# Side-chain swaps in a minibinder against a SpoIIAA-like protein

Target, a SpoIIAA-like protein from Thermosporothrix: MYSFNEEQWPIVSIHNDGETTLADMEEHIAFWERCLARQEPFGVLLTQNGEAQQSSKEVRALSNQWRLANKPRIAQYCAGMAMVTTSSKMLALYKPIAAMIARKSMGCPGQIFTSKEQARSWLMQHIERLTFLYTTRD

Starting binder: MEEVIILLELIFEELGIDDEDREIWITAARAFYYEIMRERERRREREREREDDDVDEEMIEIIREFMAHMEPFYGPDLVDKVFERFERVVRR

All structures and binding outcomes here were predicted, with no experimental measurements behind them.

## Helix 2 and the loop before it

The first variant carried Ala31Pro. Predicted verdict: an impaired binder compared with the starting design, which served as the baseline. Ala31, in binder helix 2, had only grazed the target's Ala92, Leu93 and Pro96, and the variant could not be placed reliably. Proline lacks a backbone amide hydrogen, so it may have distorted the helix. The swap was dropped.

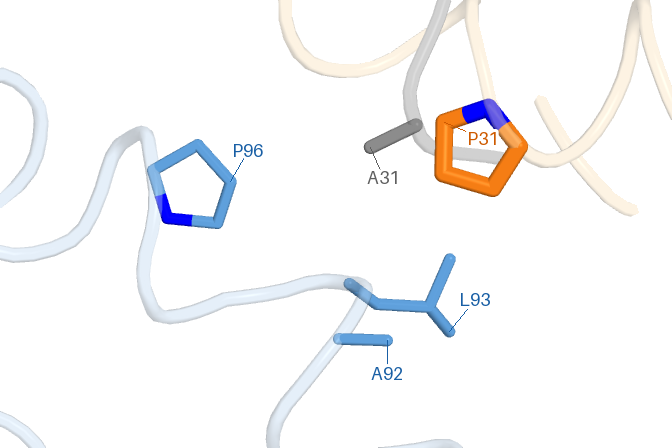
Ala31Pro near the target's Ala92, Leu93 and Pro96, with the old side chain gray, the new one orange and target residues blue. Here and below, any dashes link polar atoms that lie close in one sampled model; the text counts only contacts that most of the models share.

Ile36Ser was flagged as probably indistinguishable from the baseline in binding. Both side chains merely brushed the target's Lys89. The binder's Phe32 and Glu35 gained contact with that lysine and its Ile24 reached target Ile97, while its Thr27 lost target Met100. These shifts brought no clear predicted benefit, and the baseline stayed.

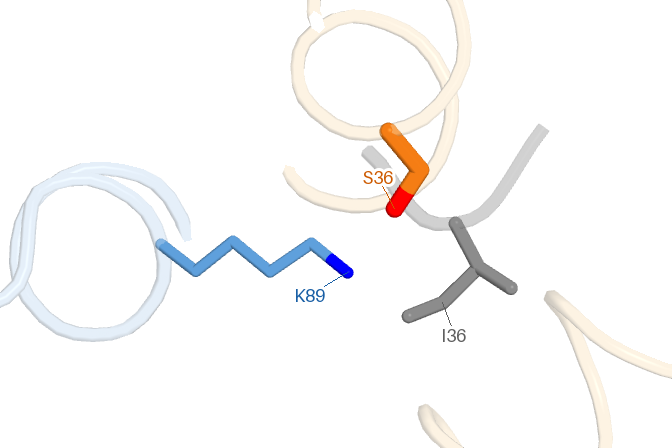
Ile36Ser beside the target's Lys89.

According to the model, Ile24Val likely diminished binding. The binder's Ile24 had rested against the target's Met100, Ile101 and Lys104, whereas the valine variant had no dependable binding pose. Valine is one carbon shorter and may have fallen short of this largely hydrophobic patch. Isoleucine was retained.

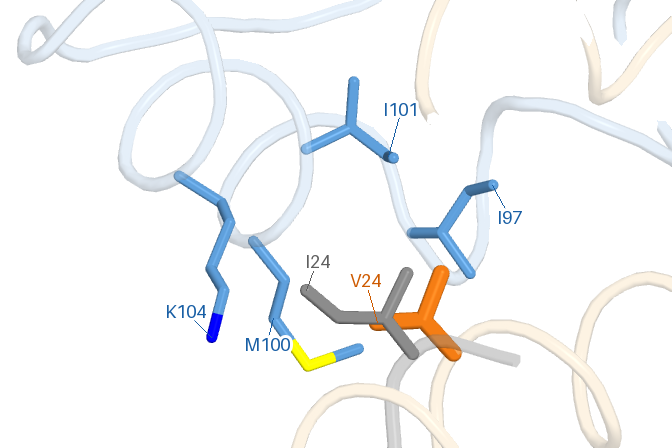
Ile24Val with the target's Ile97, Met100, Ile101 and Lys104.

Next came Asp21Pro, with a predicted verdict of impaired binding. Asp21, early in helix 2, had formed a salt bridge with the target's Lys104. The variant's placement was uncertain, leaving no new contacts to compare. Proline removed the negative charge and constrained the backbone, and either could have mattered. It was not kept.

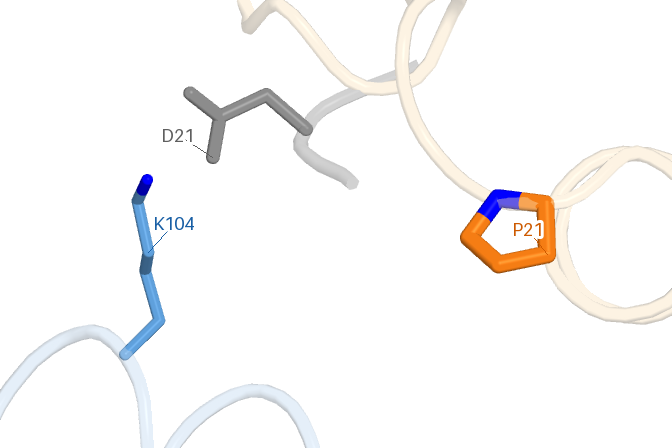
Asp21Pro near the target's Lys104, with the variant laid onto the earlier design's pose.

Glu39Leu was flagged as probably binding about as well as the baseline. The salt bridge from Glu39 to the target's Lys89 gave way to nonpolar contact, and the binder's Glu20 lost its bridge to target Arg103. Lysine has a long hydrocarbon stem, and leucine lying against it may have offset the lost charge pairing. The baseline was unchanged.

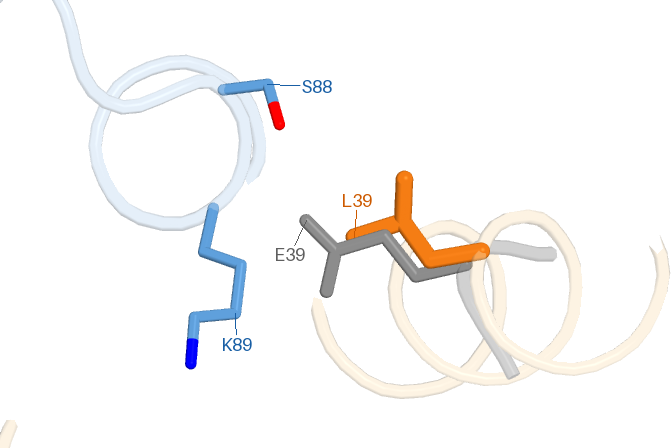
Glu39Leu with the target's Ser88 and Lys89, the old binder laid onto the new pose.

## The end of helix 3

In the model, Phe73Met likely weakened binding. The ring of the binder's Phe73 had nestled against the target's Tyr94 and Ile101, and with methionine no trustworthy pose emerged. Methionine is also hydrophobic, but a flexible chain may have been a poor substitute for a broad, rigid ring. Phenylalanine stayed.

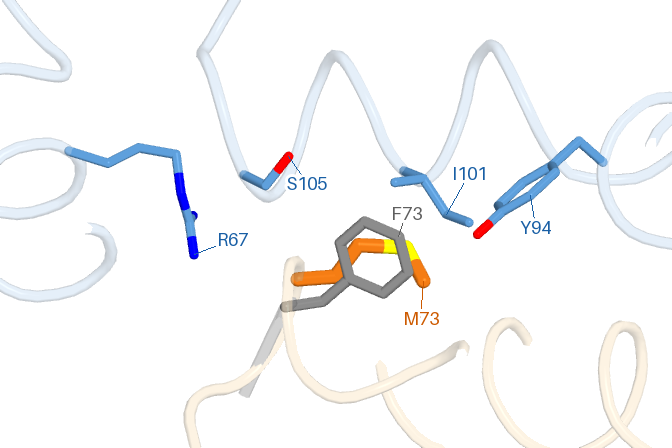
Phe73Met among the target's Arg67, Tyr94, Ile101 and Ser105.

For Glu71Asp, the predicted verdict was an improved binder. Aspartate preserved both the salt bridge and the close contact with the target's Arg60, and added a hydrogen bond to target Gln54. The shorter side chain may have held its charge in place with less flexibility to give up.

Helix 2 shifted its contacts too. The binder's Glu20, Ile24 and Ala28 gained the target's Lys104, Ile97 and Leu93, respectively, while binder Glu23 and Thr27 lost target Met100. This variant became the baseline.

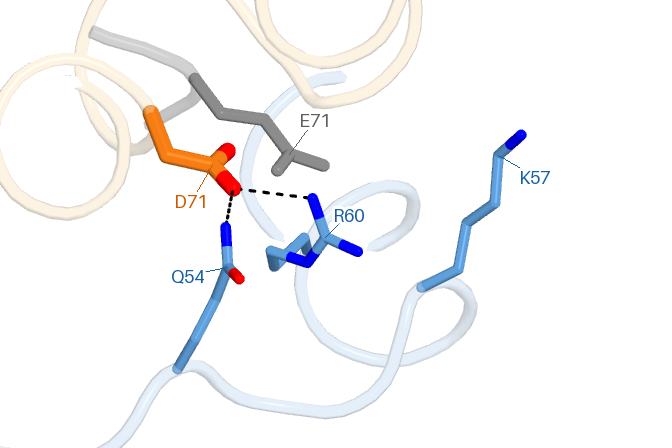
Glu71Asp with the target's Gln54, Lys57 and Arg60.

## Helix 4 and the target's basic patches

The pair Glu20Met and Asp80Glu was flagged as probably looser than the baseline. In binder helix 2, Glu20 had bridged to the target's Arg103 and Lys104, but methionine only lay against the lysine. In helix 4, Asp80 had by then paired with target Arg60, and glutamate found no lasting partner. The binder's Ala28 and Glu35 also lost target Leu93 and Ser88, respectively. Lost charge pairing was a plausible cause, though neither swap could be blamed individually. Both were discarded.

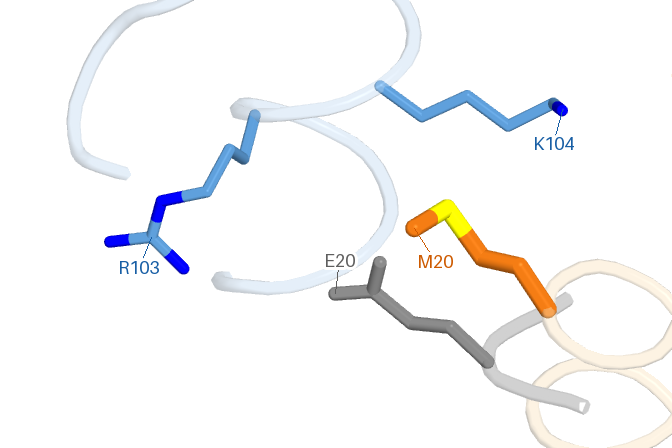
Glu20Met beside the target's Arg103 and Lys104.

The model indicated that Pro76Asp likely reduced binding. The binder's Pro76 had fitted against the target's Lys57, Arg60 and Ala61, while aspartate only skimmed target Asn64. Binder Asp80 gained a hydrogen bond to target Gln54, but binder Phe73 lost its backbone hydrogen bond to target Arg67. Despite the positive charges nearby, this spot seemed to favor a compact nonpolar ring over another acid. Proline was retained.

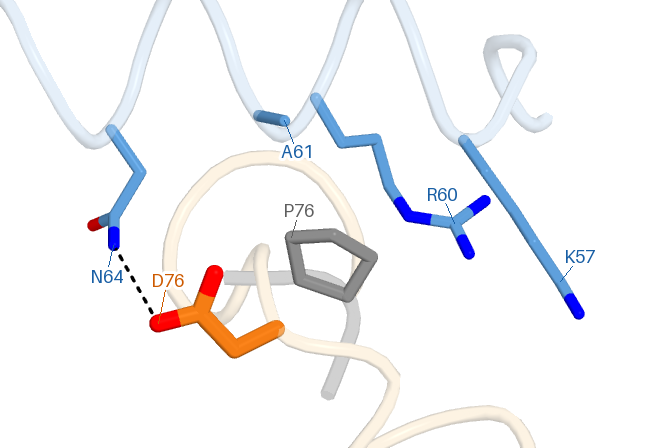
Pro76Asp with the target's Lys57, Arg60, Ala61 and Asn64.

## Helices 2 and 3 around the target's Lys89 to Lys104

Ile36Ser was then tried on the baseline carrying Asp71. Predicted verdict: a greatly improved binder. Here Ile36 had pressed against the target's Lys89, and serine made only glancing contact. The binder's Glu39 gained a salt bridge to that lysine, its Ala68 met target Ala52, and its His69 formed a hydrogen bond to target Tyr94.

Removing bulk may have let the lysine reach Glu39. That bridge had already existed in the starting design, which could explain why the same swap had made little difference there. Ser36 was carried forward with Asp71.

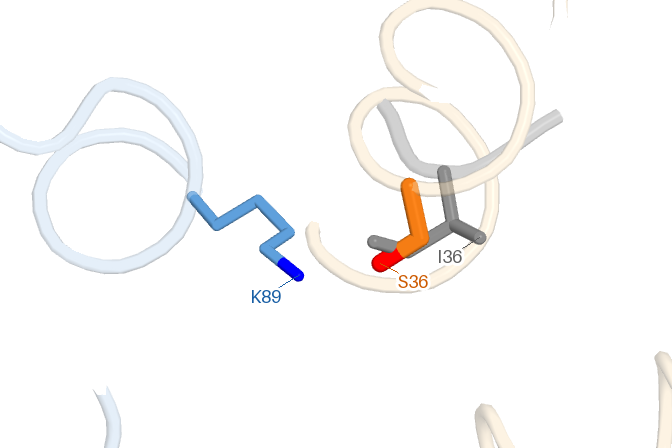
Ile36Ser next to the target's Lys89, in the binder carrying Asp71.

Phe32Tyr was flagged as probably equal to the baseline in binding. Either ring lay against the target's Lys89 and Leu93, and the only addition was a hydrogen bond from the binder's His69 to target Glu51. The extra hydroxyl appeared to be tolerated without contributing much. The baseline stayed as it was.

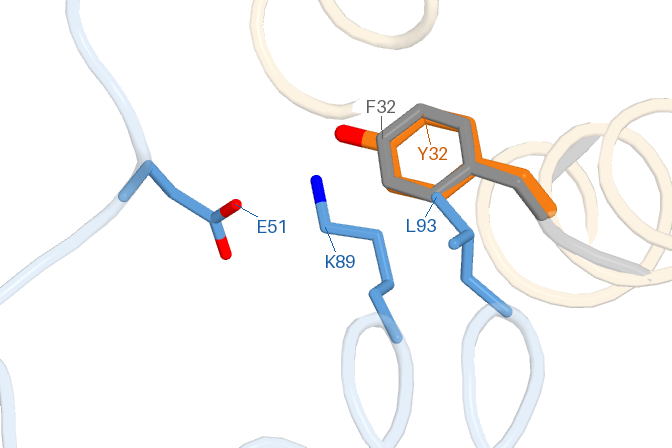
Phe32Tyr with the target's Glu51, Lys89 and Leu93.

By the model's account, Glu20Trp with Glu39Tyr likely diminished binding. At one end of helix 2, tryptophan traded the salt bridges with the target's Arg103 and Lys104 for contact with target Met100. At the other, tyrosine lost the bridge to target Lys89 and made no consistent contact. The swaps were not separated, but this was another predicted decline that involved removing the acid at binder position 20. Neither was kept.

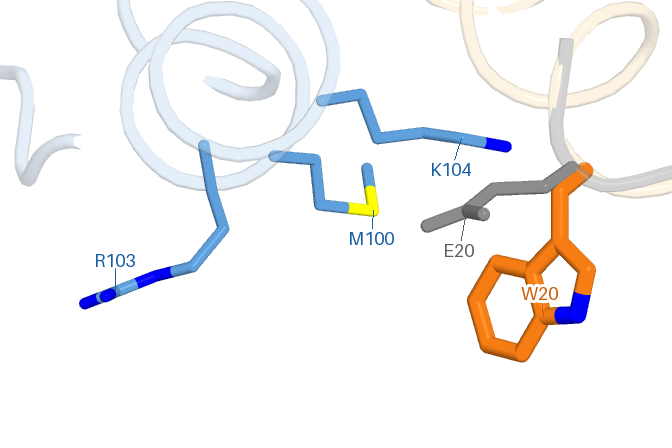
Glu20Trp near the target's Met100, Arg103 and Lys104.

The next variant combined His69Asn and Met70Leu in helix 3, and its predicted verdict was a severely impaired binder. His69 had touched the target's Ala52, Met90, Leu93 and Tyr94. Asparagine kept only the contact with Leu93 and a hydrogen bond to Tyr94. Met70 had grazed target Ile101, whereas leucine had no stable contact.

Farther away, the binder's Ile24 lost Ile101 and its Glu20 lost the bridge to target Lys104, although its Trp25 gained target Ile97 and Met100. The pair seemed to have changed how helix 2 sat, with neither swap identifiable as the cause. The variant was set aside.

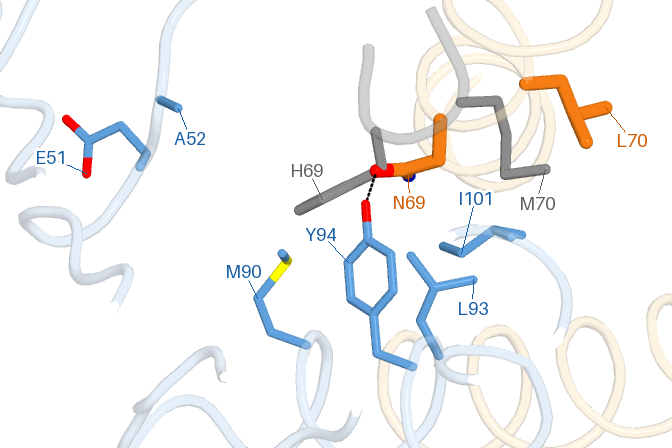
His69Asn and Met70Leu with the target's Glu51, Ala52, Met90, Leu93, Tyr94 and Ile101.

Thr27Ile with Asp56Glu was flagged as probably indistinguishable from the baseline in affinity. Isoleucine met the target's Pro96 and Ile97 just as threonine had, so the more hydrophobic side chain found no new partner. Binder position 56, in helix 3, stayed clear of the target with either acid. Neither swap was adopted.

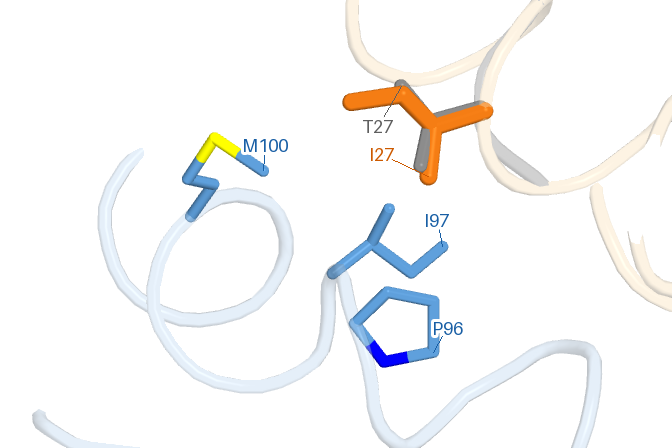
Thr27Ile beside the target's Pro96, Ile97 and Met100.

The model suggested that Phe32Tyr together with His69Asn likely enhanced binding. Tyr32 maintained the contacts with the target's Lys89 and Leu93. Asn69 touched less of the target than histidine had, but kept Leu93 and a backbone hydrogen bond to target Tyr94. The binder's Met70 now settled against target Ile101.

Phe32Tyr alone had been neutral, so asparagine appeared to help in its company, perhaps by letting Met70 sit closer. The earlier decline with Asn69 may therefore have depended on Leu70 or on the absence of Tyr32. Both swaps joined Ser36 and Asp71 in the baseline.

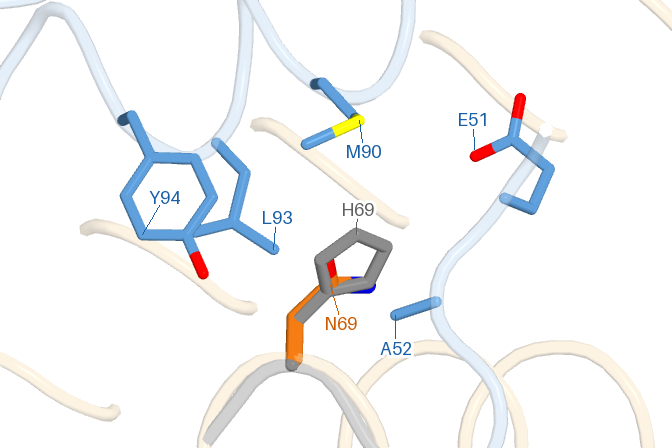
His69Asn with the target's Glu51, Ala52, Met90, Leu93 and Tyr94.

For Ile24Leu with Ala31Glu, the predicted verdict was a badly impaired binder. Leucine retained the target's Ile97 and Met100 but lost its Ile101. Glutamate touched target Ala92, as alanine had, bringing a charge to a nonpolar spot without gaining a partner for it. The binder's Asp18 and Glu20 also lost contacts with target Lys104, and its Ala68 lost target Ala52. Either swap could have contributed, and both were dropped.

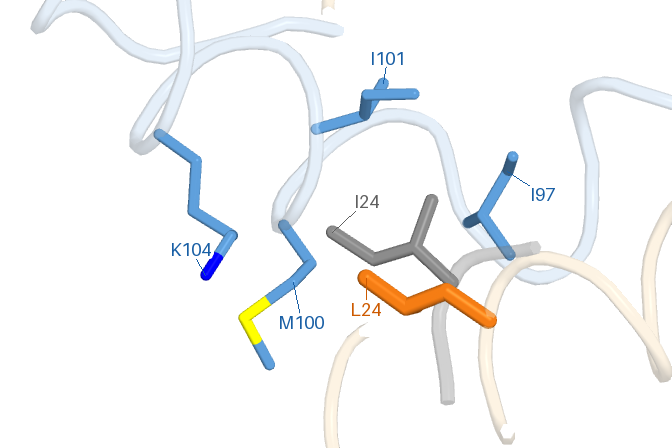
Ile24Leu among the target's Ile97, Met100, Ile101 and Lys104.

Ala28Ser with Ala68Ile was flagged as probably much looser than the baseline. The binder's Ala28 had sat against the target's Leu93 and Ile97, and serine kept only Ile97. Binder Ala68 had met the target loop at Ala52, Gln53 and Gln54, and isoleucine lost Gln53. The contact between binder Met70 and target Ile101 also disappeared. Polarity at one site and bulk at the other could each have disturbed a close fit. Both alanines stayed.

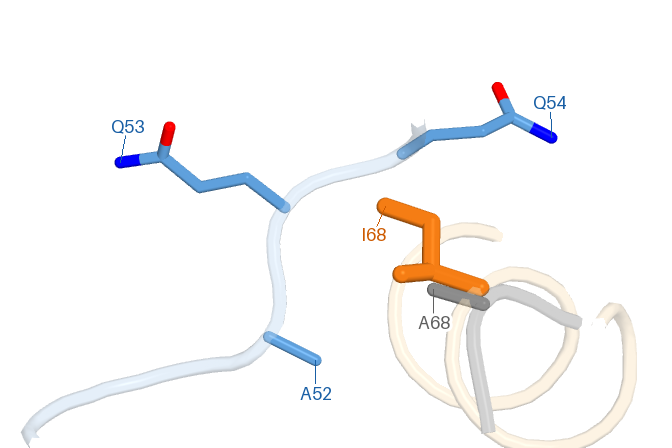
Ala68Ile against the target's Ala52, Gln53 and Gln54.

In the model's assessment, Ile24Leu on its own likely weakened binding. Leucine reached the same target residues as isoleucine, namely Ile97, Met100 and Ile101. However, the binder's Asp18 lost its salt bridge to target Lys104, and its Glu20 and Asp21 no longer lay against that lysine. The different branching may have nudged the start of helix 2 out of position. The decline was smaller than with Ala31Glu included, suggesting that the glutamate had added a cost. Ile24 was retained.

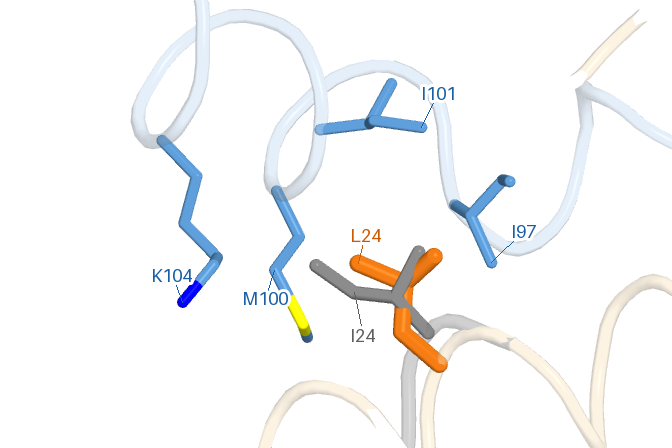
Ile24Leu as a single swap, with the target's Ile97, Met100, Ile101 and Lys104.

Ala28Ser paired with Arg48Gly received a predicted verdict of impaired binding. Serine kept target Ile97 but exchanged the nonpolar contact with target Leu93 for a hydrogen bond to its backbone. The binder's Asn69 gained target Met90, while its Ala68 lost target Ala52. Position 48, in a binder loop, made no sustained target contact as either residue. Both Ser28 variants had declined, consistent with a preference for alanine, although an indirect effect of glycine could not be excluded. The baseline was unchanged.

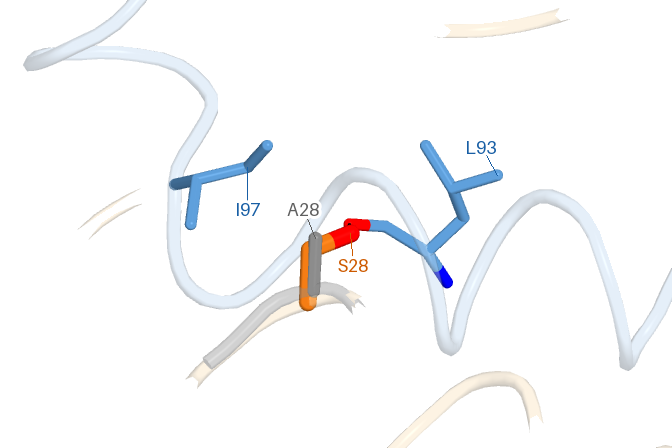
Ala28Ser between the target's Leu93 and Ile97.

## The interface as a whole

The best design carried Phe32Tyr, Ile36Ser, His69Asn and Glu71Asp. It was predicted to bind far better than the starting design, and its interface was modelled with confidence.

Final binder: MEEVIILLELIFEELGIDDEDREIWITAARAYYYESMRERERRREREREREDDDVDEEMIEIIREFMANMDPFYGPDLVDKVFERFERVVRR

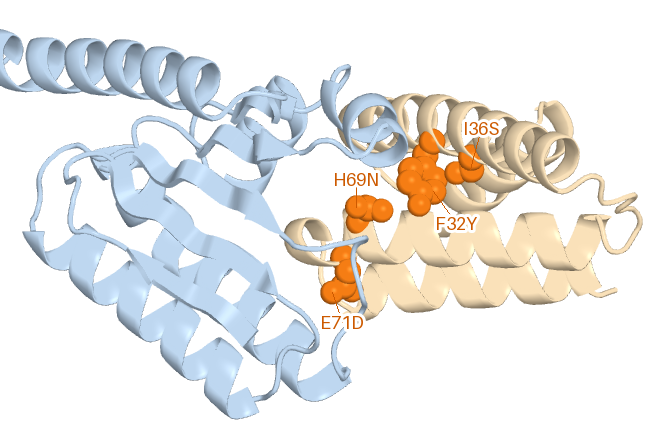
The whole final complex, with the target pale blue, the binder pale orange and the side chains that differ from the start as orange spheres.

The predictions favored a closely fitted hydrophobic center over the target's Leu93, Tyr94, Ile97, Met100 and Ile101. On the binder, this meant isoleucine at 24, alanine at 28 and 31, an aromatic ring at 32, methionine at 70 and phenylalanine at 73. Asparagine at 69 was favored alongside Tyr32 and Met70. Next to this center, the small Ala68 suited the target loop from Ala52 to Gln54, and Pro76 suited the surface around target Ala61. The preferences at binder positions 28, 68 and 70 were less certain because they rested on paired swaps.

Around the edge, the predictions favored acids facing the target's basic residues. The binder's Asp18, Glu20 and Asp21 met target Lys104, with Glu20 also reaching Arg103. Binder Asp71 and Asp80 met target Arg60, and binder Asp77 met target Lys57. Binder Glu39 and Glu65 paired with target Lys89, although leucine had been tolerated at 39 in the starting design. Once Asp71 was present, the small Ser36 was strongly preferred beside that lysine.

The predictions argued against proline at binder positions 21 and 31, an acid at 76 and probably at 31, and hydrophobic replacements for Glu20. Even conservative swaps of Ile24 or Phe73 lowered predicted binding, suggesting that this target's hydrophobic center called for a particular side-chain shape as well as nonpolar character.